# Interface edits in a minibinder against an NlpC/P60 domain

The starting design was a 63-residue helical minibinder that lay against its target, an NlpC/P60 domain-containing protein from unclassified Hyphomicrobiales, through its second and third helices.

Target sequence: MWGGRSAFGLDCSGLVQTALAACGIAAPRDSDQQESALGTALPLDARLRRGDLLFWAGHVGIVEDEATLLHANAFAMEVAREPLPRALARIAEKTPLRSIKRLGI

Starting design: SKELKKLAKKYAEEIENEEDEDKAVNLVKRFMKDAKKIANKKEREIVAIVALLAYYYVFVLKQ

Co-folded model of the target and the binder:
Amino acid sequence: MWGGRSAFGLDCSGLVQTALAACGIAAPRDSDQQESALGTALPLDARLRRGDLLFWAGHVGIVEDEATLLHANAFAMEVAREPLPRALARIAEKTPLRSIKRLGI
Amino acid sequence: SKELKKLAKKYAEEIENEEDEDKAVNLVKRFMKDAKKIANKKEREIVAIVALLAYYYVFVLKQ
């Protein structure tokens, strides 16, 4: 369940394992909770808090504070800070928000 | 890819030791730029997730 496997459903499982370890996230042992390994899914209309992860096709963002999103564009391999309401509106025109995850719960 | 793992581990360690959020963002940007040269299409989304998880460690967990 750990180590150099791609069983996480992601390529480069070693990269994910290293980043998860740096964040203090451990894989479940007693039950299959693969999706909970990235935190808890929130309703798409949830109030966002620092640390929340937002997922779009080809994009991922993390809430820095109530006004600021740090987002990564996997197509361009670029990272930028952007006002949170502006980023949500702009990206929604191109692709819908797929999920919100809250780590550490 | 073995080179991508080494790059990711290096940047994760650098970000862990960084205390300034702006400098941590610059490290994440450099990681993405360097990874672009090595990562294939499938790896790009994973790299983006890894980059933000490393930032989460510095920005949310360490503070």

Helix 3 of the binder covered a largely hydrophobic surface that included target Val60, Ile62 and Leu70, while helix 2 rested against target Met77 and Val79. Binder Glu21 and Asp22 formed salt bridges with target Arg50 and Arg81, respectively.

All structures and outcomes were computed, not measured, with each effect taken from a comparison of predicted interfaces. Each design was made from, and compared with, the best one so far, called the working design. Edits always refer to binder residues.

## 1. Ala48Asn/Tyr55Phe

Ala48Asn/Tyr55Phe left the predicted hold on the target far looser, and was discarded. No reliable placement was found for the binder. Binder Tyr55 had lain against target Ile62 and Leu70 and hydrogen-bonded to Glu64, which phenylalanine cannot do without a hydroxyl. Binder Ala48 had grazed target Val60, Ala72 and Ala74, where a larger, polar side chain may fit poorly. Either edit could have been responsible.

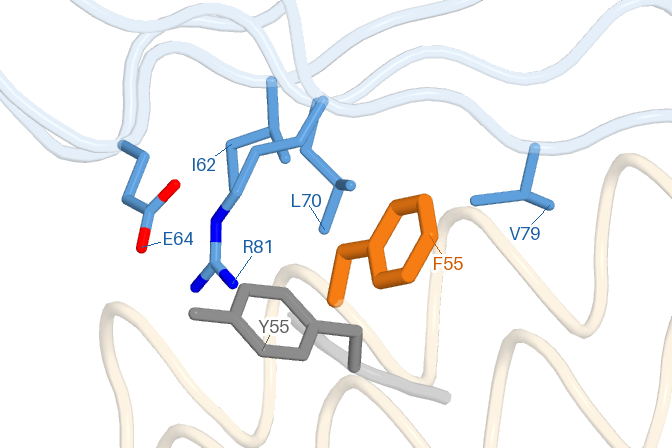
Tyr55Phe near target Ile62, Glu64 and Leu70, with the old side chain in gray, the new one in orange and target residues in blue. Throughout, dashed lines are the polar contacts of just the one model drawn; the description keeps to bonds found in a majority of the models.

## 2. Met32Ile

Met32Ile pushed predicted binding sharply downward and was dropped. Binder Met32 had reached from helix 2 to target Met77 and Val79, but the isoleucine design yielded no dependable complex. Both side chains are hydrophobic, so the loss probably reflected shape: isoleucine is shorter and branches next to the backbone.

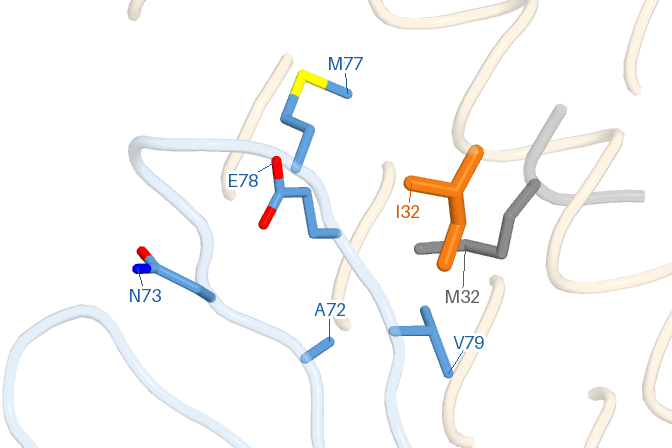
Met32Ile beside target Met77 and Val79.

## 3. Leu52Lys

With Leu52Lys present, the modelled hold loosened greatly, and the starting design was retained. Binder Leu52 had sat amid target Val60, Gly61, Ile62, Leu70 and Ala72. The lysine design could not be placed with confidence, plausibly because this nonpolar patch offered nothing to compensate for burying a charge.

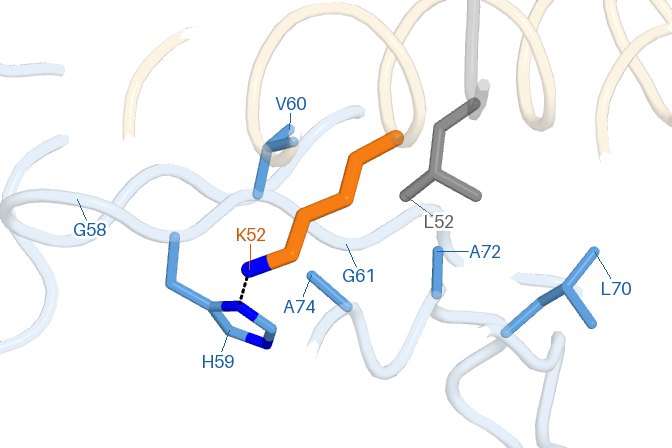
Leu52Lys among target Val60, Gly61, Leu70 and Ala72.

## 4. Ile46Lys/Leu52Met/Phe59Ile

For Ile46Lys/Leu52Met/Phe59Ile, the direction of predicted binding was upward, and this became the working design. Binder Ile46 had lacked a stable partner, whereas lysine hydrogen-bonded to the backbone of target Cys23 and touched Ile25. Binder Met52 kept the leucine's contacts except for target Ala72. Binder Ile59 preserved a backbone hydrogen bond to target Arg50 and added packing against Arg50 and Ile62.

The binder also repositioned, bringing its Ala12 against target Val16 and giving its Tyr55 a hydrogen bond to target Arg81. No single edit could be credited.

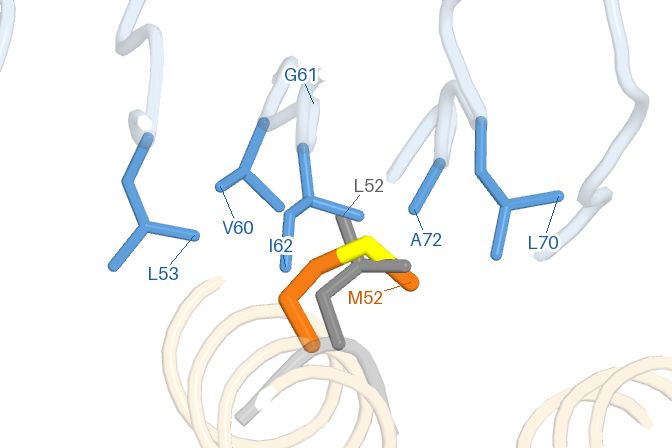
Leu52Met against target Val60, Gly61, Ile62 and Leu70.

## 5. Glu21Asp/Val25Ala/Lys36Arg

Glu21Asp/Val25Ala/Lys36Arg left the predicted hold looser than that of the working design, and was not kept. Binder Asp21 maintained the salt bridge to target Arg50, and binder Ala25 still met target Leu70. Binder Arg36 stayed against target Met77 and hydrogen-bonded to the backbone of Ala76. The contacts did not explain the decline, although the two shortened side chains may have fitted less snugly.

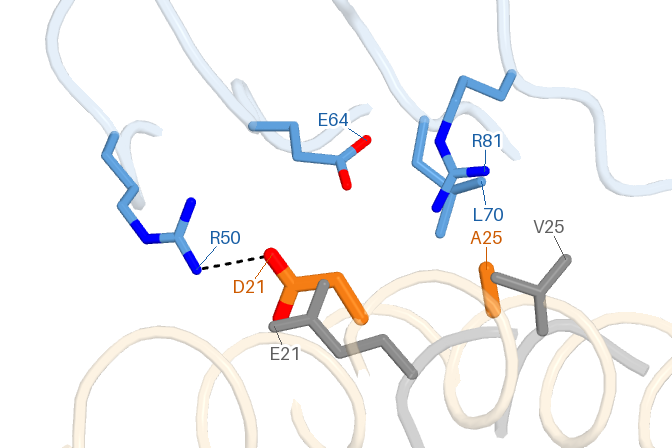
Glu21Asp and Val25Ala near target Arg50 and Leu70.

## 6. Lys36Met

Lys36Met drove predicted binding steeply downward and was set aside. Methionine kept the lysine's contact with target Met77 and added Ala74, but the binder moved. Despite new contacts elsewhere, helix 2 lost the salt bridge from its Asp22 to target Arg81, along with the packing of its Val25 and Val28 against target Leu70 and Val79. The rearrangement apparently cost more than the added hydrophobic contact returned.

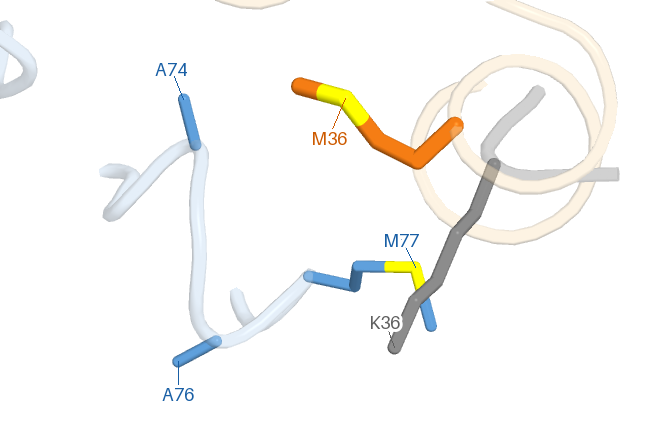
Lys36Met beside target Ala74, Ala76 and Met77.

## 7. Ala12Gly/Glu45Phe

With Ala12Gly/Glu45Phe in place, the predicted hold stayed about the same, and the working design stood. Glycine gave up the contact between binder position 12 and target Val16. Binder Glu45 had formed a salt bridge with target Arg98, whereas phenylalanine lay against target Gly58, His59 and Ala74. The aromatic packing may have offset the losses, or none of these contacts may have mattered much.

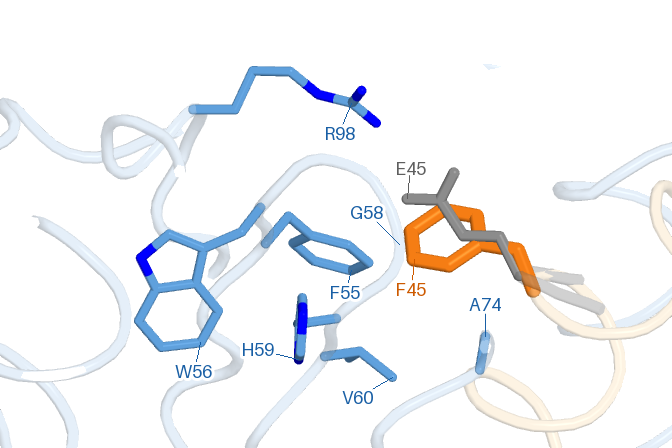
Glu45Phe near target Gly58, His59, Ala74 and Arg98.

## 8. Arg44Ile

The predicted effect of Arg44Ile on binding was strongly downward, and the edit was rejected. Isoleucine met target Ala74 and Met77 as arginine had, but its side chain could not hydrogen-bond to the backbone of Phe75. Binder Lys46 also lost its bond to target Cys23, and binder Ala12 left target Val16. Packing alone appeared insufficient here, suggesting that arginine's polar tip helped anchor helix 3.

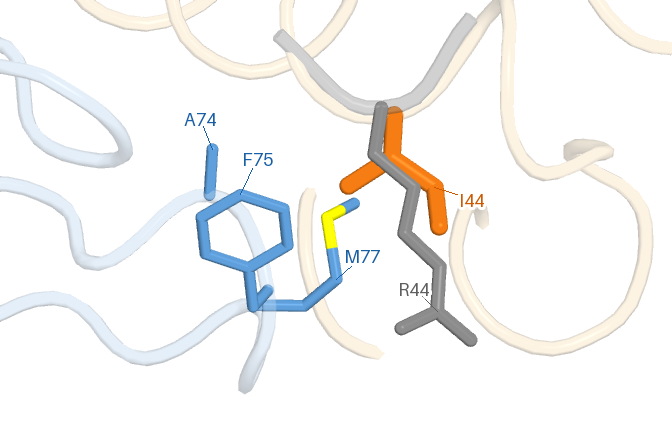
Arg44Ile beside target Ala74, Phe75 and Met77.

## 9. Lys5Glu

Lys5Glu left the modelled hold tighter and was carried forward. In binder helix 1, the lysine had touched target Ile25 and Ala26, while the glutamate touched Gly24 instead. No new salt bridge appeared, so the contacts gave no clear reason for the gain. One possibility is that an acidic residue near the start of this lysine-rich helix stabilized the binder itself.

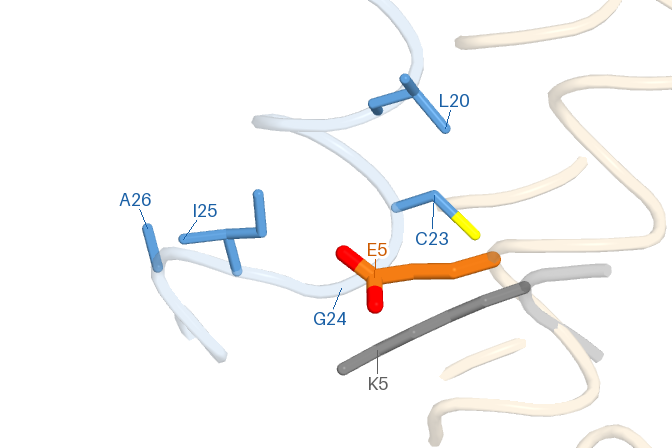
Lys5Glu near target Gly24, Ile25 and Ala26.

## 10. Met52Leu/Tyr57Phe/Val60Leu

Met52Leu/Tyr57Phe/Val60Leu pushed predicted binding far downward and was not adopted. Binder Leu52 met the same target residues as methionine. Binder Phe57 settled against target Cys12 and Leu15, the latter only brushed by tyrosine, and binder position 60 remained marginal near target Arg50. Elsewhere, binder Ile59 lost target Ile62, and binder Leu53 lost target Leu38. These modest changes did not readily account for so large a decline.

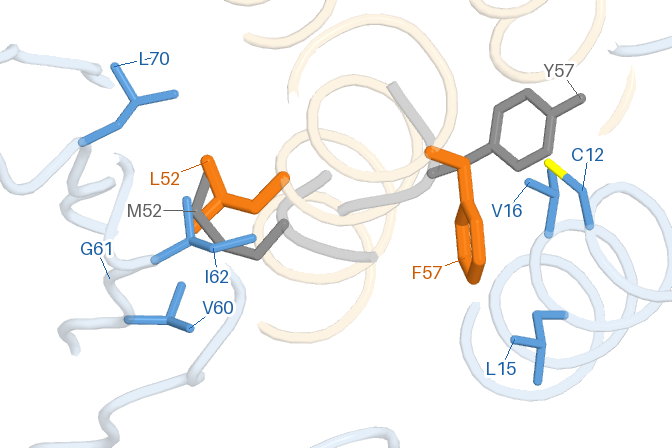
Met52Leu and Tyr57Phe with target Cys12, Leu15, Val60, Ile62 and Leu70.

## 11. Lys2Asn/Ala54Gly

When Lys2Asn/Ala54Gly was present, the predicted hold tightened, giving a new working design. Neither position made a persistent contact with the target before or after, and binder Leu53 lost its contact with target Leu38. The gain was therefore unexplained by the contacts. It may have arisen indirectly, through the packing of the binder's own helices, and could not be assigned to either edit.

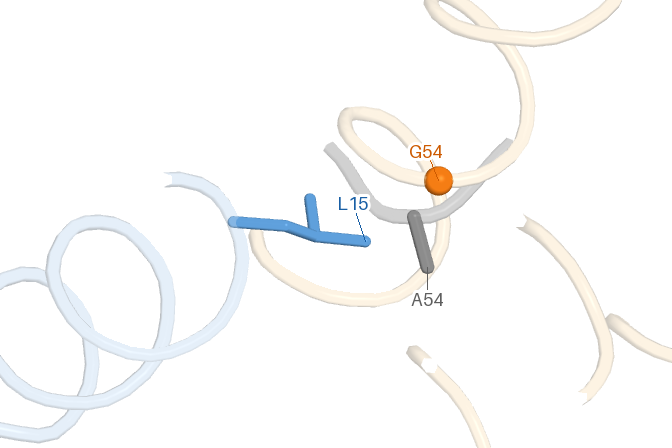
Ala54Gly with target Leu15.

## 12. Ala12Ser/Lys29Glu/Arg44Glu

For Ala12Ser/Lys29Glu/Arg44Glu, the predicted direction was sharply downward, and the edits were discarded. No trustworthy bound arrangement emerged. Binder Ala12 had only skimmed target Val16, and binder Lys29 had rested against target Val79. Glutamate at position 44 could not replace arginine as a hydrogen-bond donor to the backbone of target Phe75. Design 8 made this a likely contributor, although the other edits were not excluded.

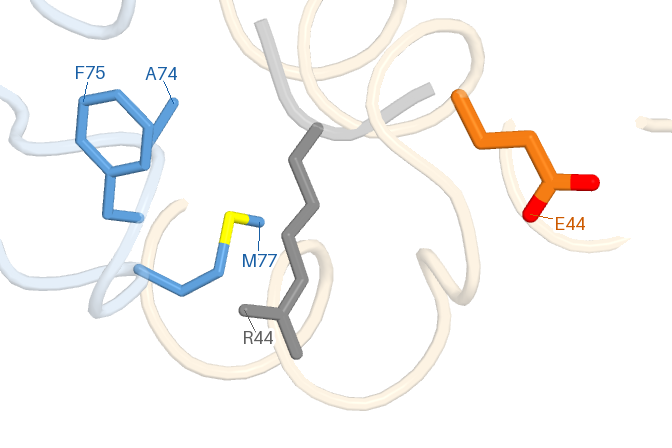
Arg44Glu, laid onto the earlier design's pose, near target Ala74, Phe75 and Met77.

## 13. Lys46His/Tyr56Met/Leu61Met

Lys46His/Tyr56Met/Leu61Met loosened the predicted hold and was not retained. Binder His46 still touched target Cys23 but lacked the lysine's bond to its backbone. Binder Met56 kept target Ile62 and Leu103, while losing the tyrosine's contact with Gly51 and its hydrogen bond to the Leu103 backbone. Binder position 61 exchanged packing against target Phe8 for glancing contacts. The lost hydrogen bonds offered a plausible, though unisolated, cause.

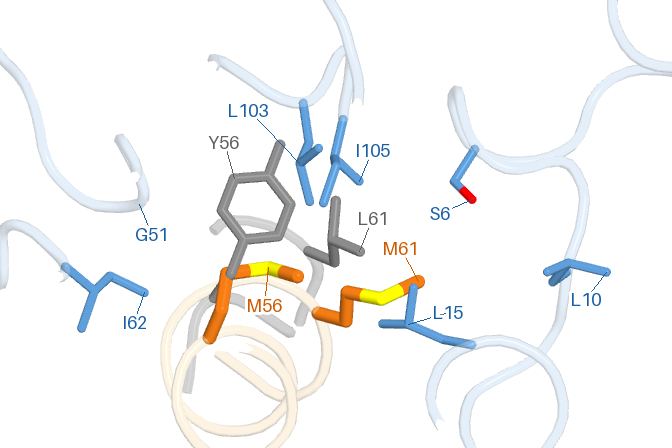
Tyr56Met and Leu61Met with target Leu15, Gly51, Ile62 and Leu103.

## 14. Met52Ile/Tyr57Lys/Ile59Phe

Met52Ile/Tyr57Lys/Ile59Phe moved predicted binding downward, leaving the working design unchanged. Binder Ile52 gained target Ala72 but lost Gly61, and binder Lys57 met target Ala22 and Cys23, whereas tyrosine had grazed Phe8. Binder Phe59 kept the backbone bond to target Arg50 without the isoleucine's packing against Arg50 and Ile62. As the binder shifted, its Tyr55 lost the bond to target Arg81 and its Tyr56 left target Gly51. The end of helix 3 thus seemed less well seated.

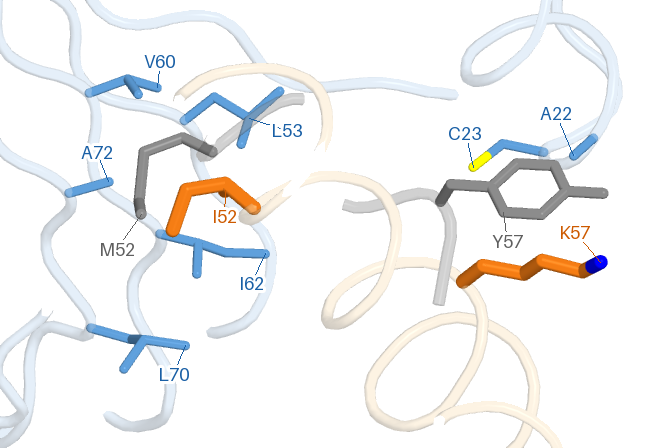
Met52Ile and Tyr57Lys with target Ala22, Cys23, Val60, Ile62 and Ala72.

## 15. Tyr55Arg

With Tyr55Arg present, the predicted hold weakened greatly, and the edit was dropped. The binder no longer had a credible position on the target. Its Tyr55 had lain against target Ile62, Glu64 and Leu70 while hydrogen-bonding to Glu64 and Arg81. Arginine might pair with Glu64, but it lacks the ring and could repel Arg81. Together with design 1, this suggested a need for both ring and hydroxyl.

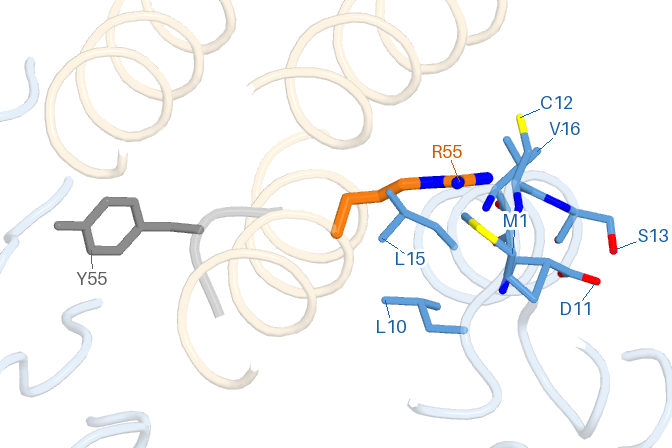
Tyr55Arg, laid onto the earlier design's pose, with target Met1, Asp11, Cys12 and Leu15.

## 16. Glu5Asp

Glu5Asp sent predicted binding in neither direction, and glutamate was kept. Binder Glu5 had by then only brushed target Ile25. Aspartate met target Gly9 in an altered placement that also restored the contact of binder Leu53 with target Leu38. The similar outcomes suggested that negative charge mattered more here than any particular partner.

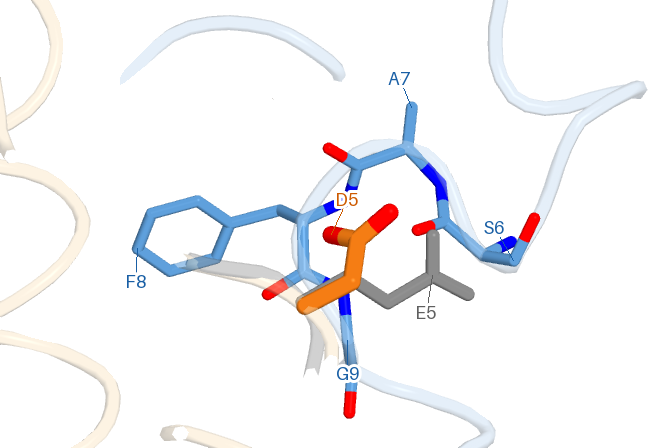
Glu5Asp near target Phe8 and Gly9, with the old binder laid onto the new pose.

## 17. Glu16Gln/Lys29Asn/Glu45Pro

Glu16Gln/Lys29Asn/Glu45Pro left the predicted hold much looser and was rejected. Binder position 16 lost target Cys12, although binder Asn29 still met target Val79. Binder Pro45 gave up the salt bridge to target Arg98 and only grazed Ala74. The binder moved, separating its Val28, Arg44 and Tyr55 from target Val79, Ala74 and Ile62, respectively. Since design 7 tolerated losing that salt bridge, distortion of helix 3 by proline was a likelier cause, though it was not isolated.

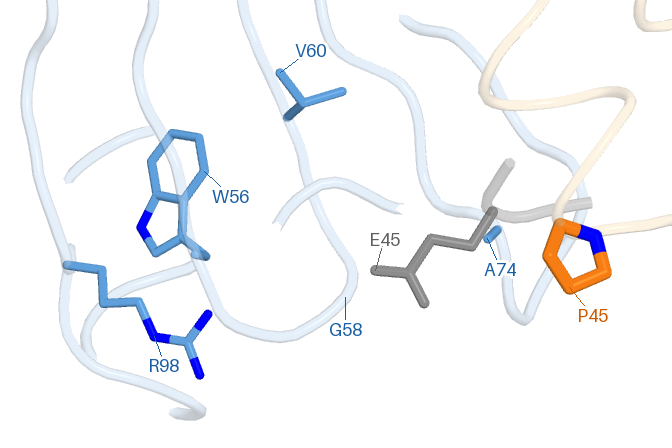
Glu45Pro near target Gly58, Ala74 and Arg98.

## Final design and target preferences

The best design overall was design 11, which carried Lys2Asn/Lys5Glu/Ile46Lys/Leu52Met/Ala54Gly/Phe59Ile. Its interface was modelled with confidence, and it was predicted to bind far better than the starting design.

Final design: SNELEKLAKKYAEEIENEEDEDKAVNLVKRFMKDAKKIANKKEREKVAIVAMLGYYYVIVLKQ

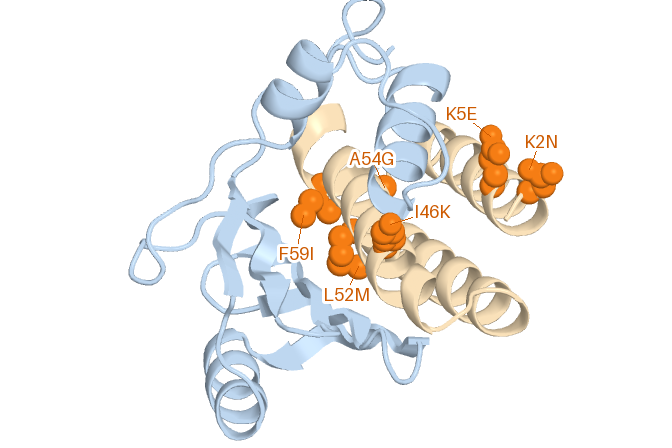
The whole final complex, with the target in pale blue, the binder in pale orange and side chains that differ from the start as orange spheres.

The predictions favored a hydrophobic center on the target's Val60, Ile62 and Leu70 strands. Binder position 52 needed a nonpolar side chain, with methionine in the best design, and position 55 favored tyrosine bonded to target Glu64 and Arg81. Around target Met77, the binder did best with unbranched Met32, Lys36 and the hydrogen-bonding Arg44, while its Glu21 and Asp22 paired with target Arg50 and Arg81.

Support for binder Lys46 and Tyr56, both bonded to the target backbone, and for Ile59 came only from combined edits, as did that for Asn2 and Gly54. An acidic residue was favored at binder position 5.

The predictions argued against burying a charge at binder position 52, branching at 32, replacing Tyr55 and, less certainly, placing proline at 45. They also disfavored trading Lys36 or Arg44 for a hydrophobic residue, even where the local packing survived.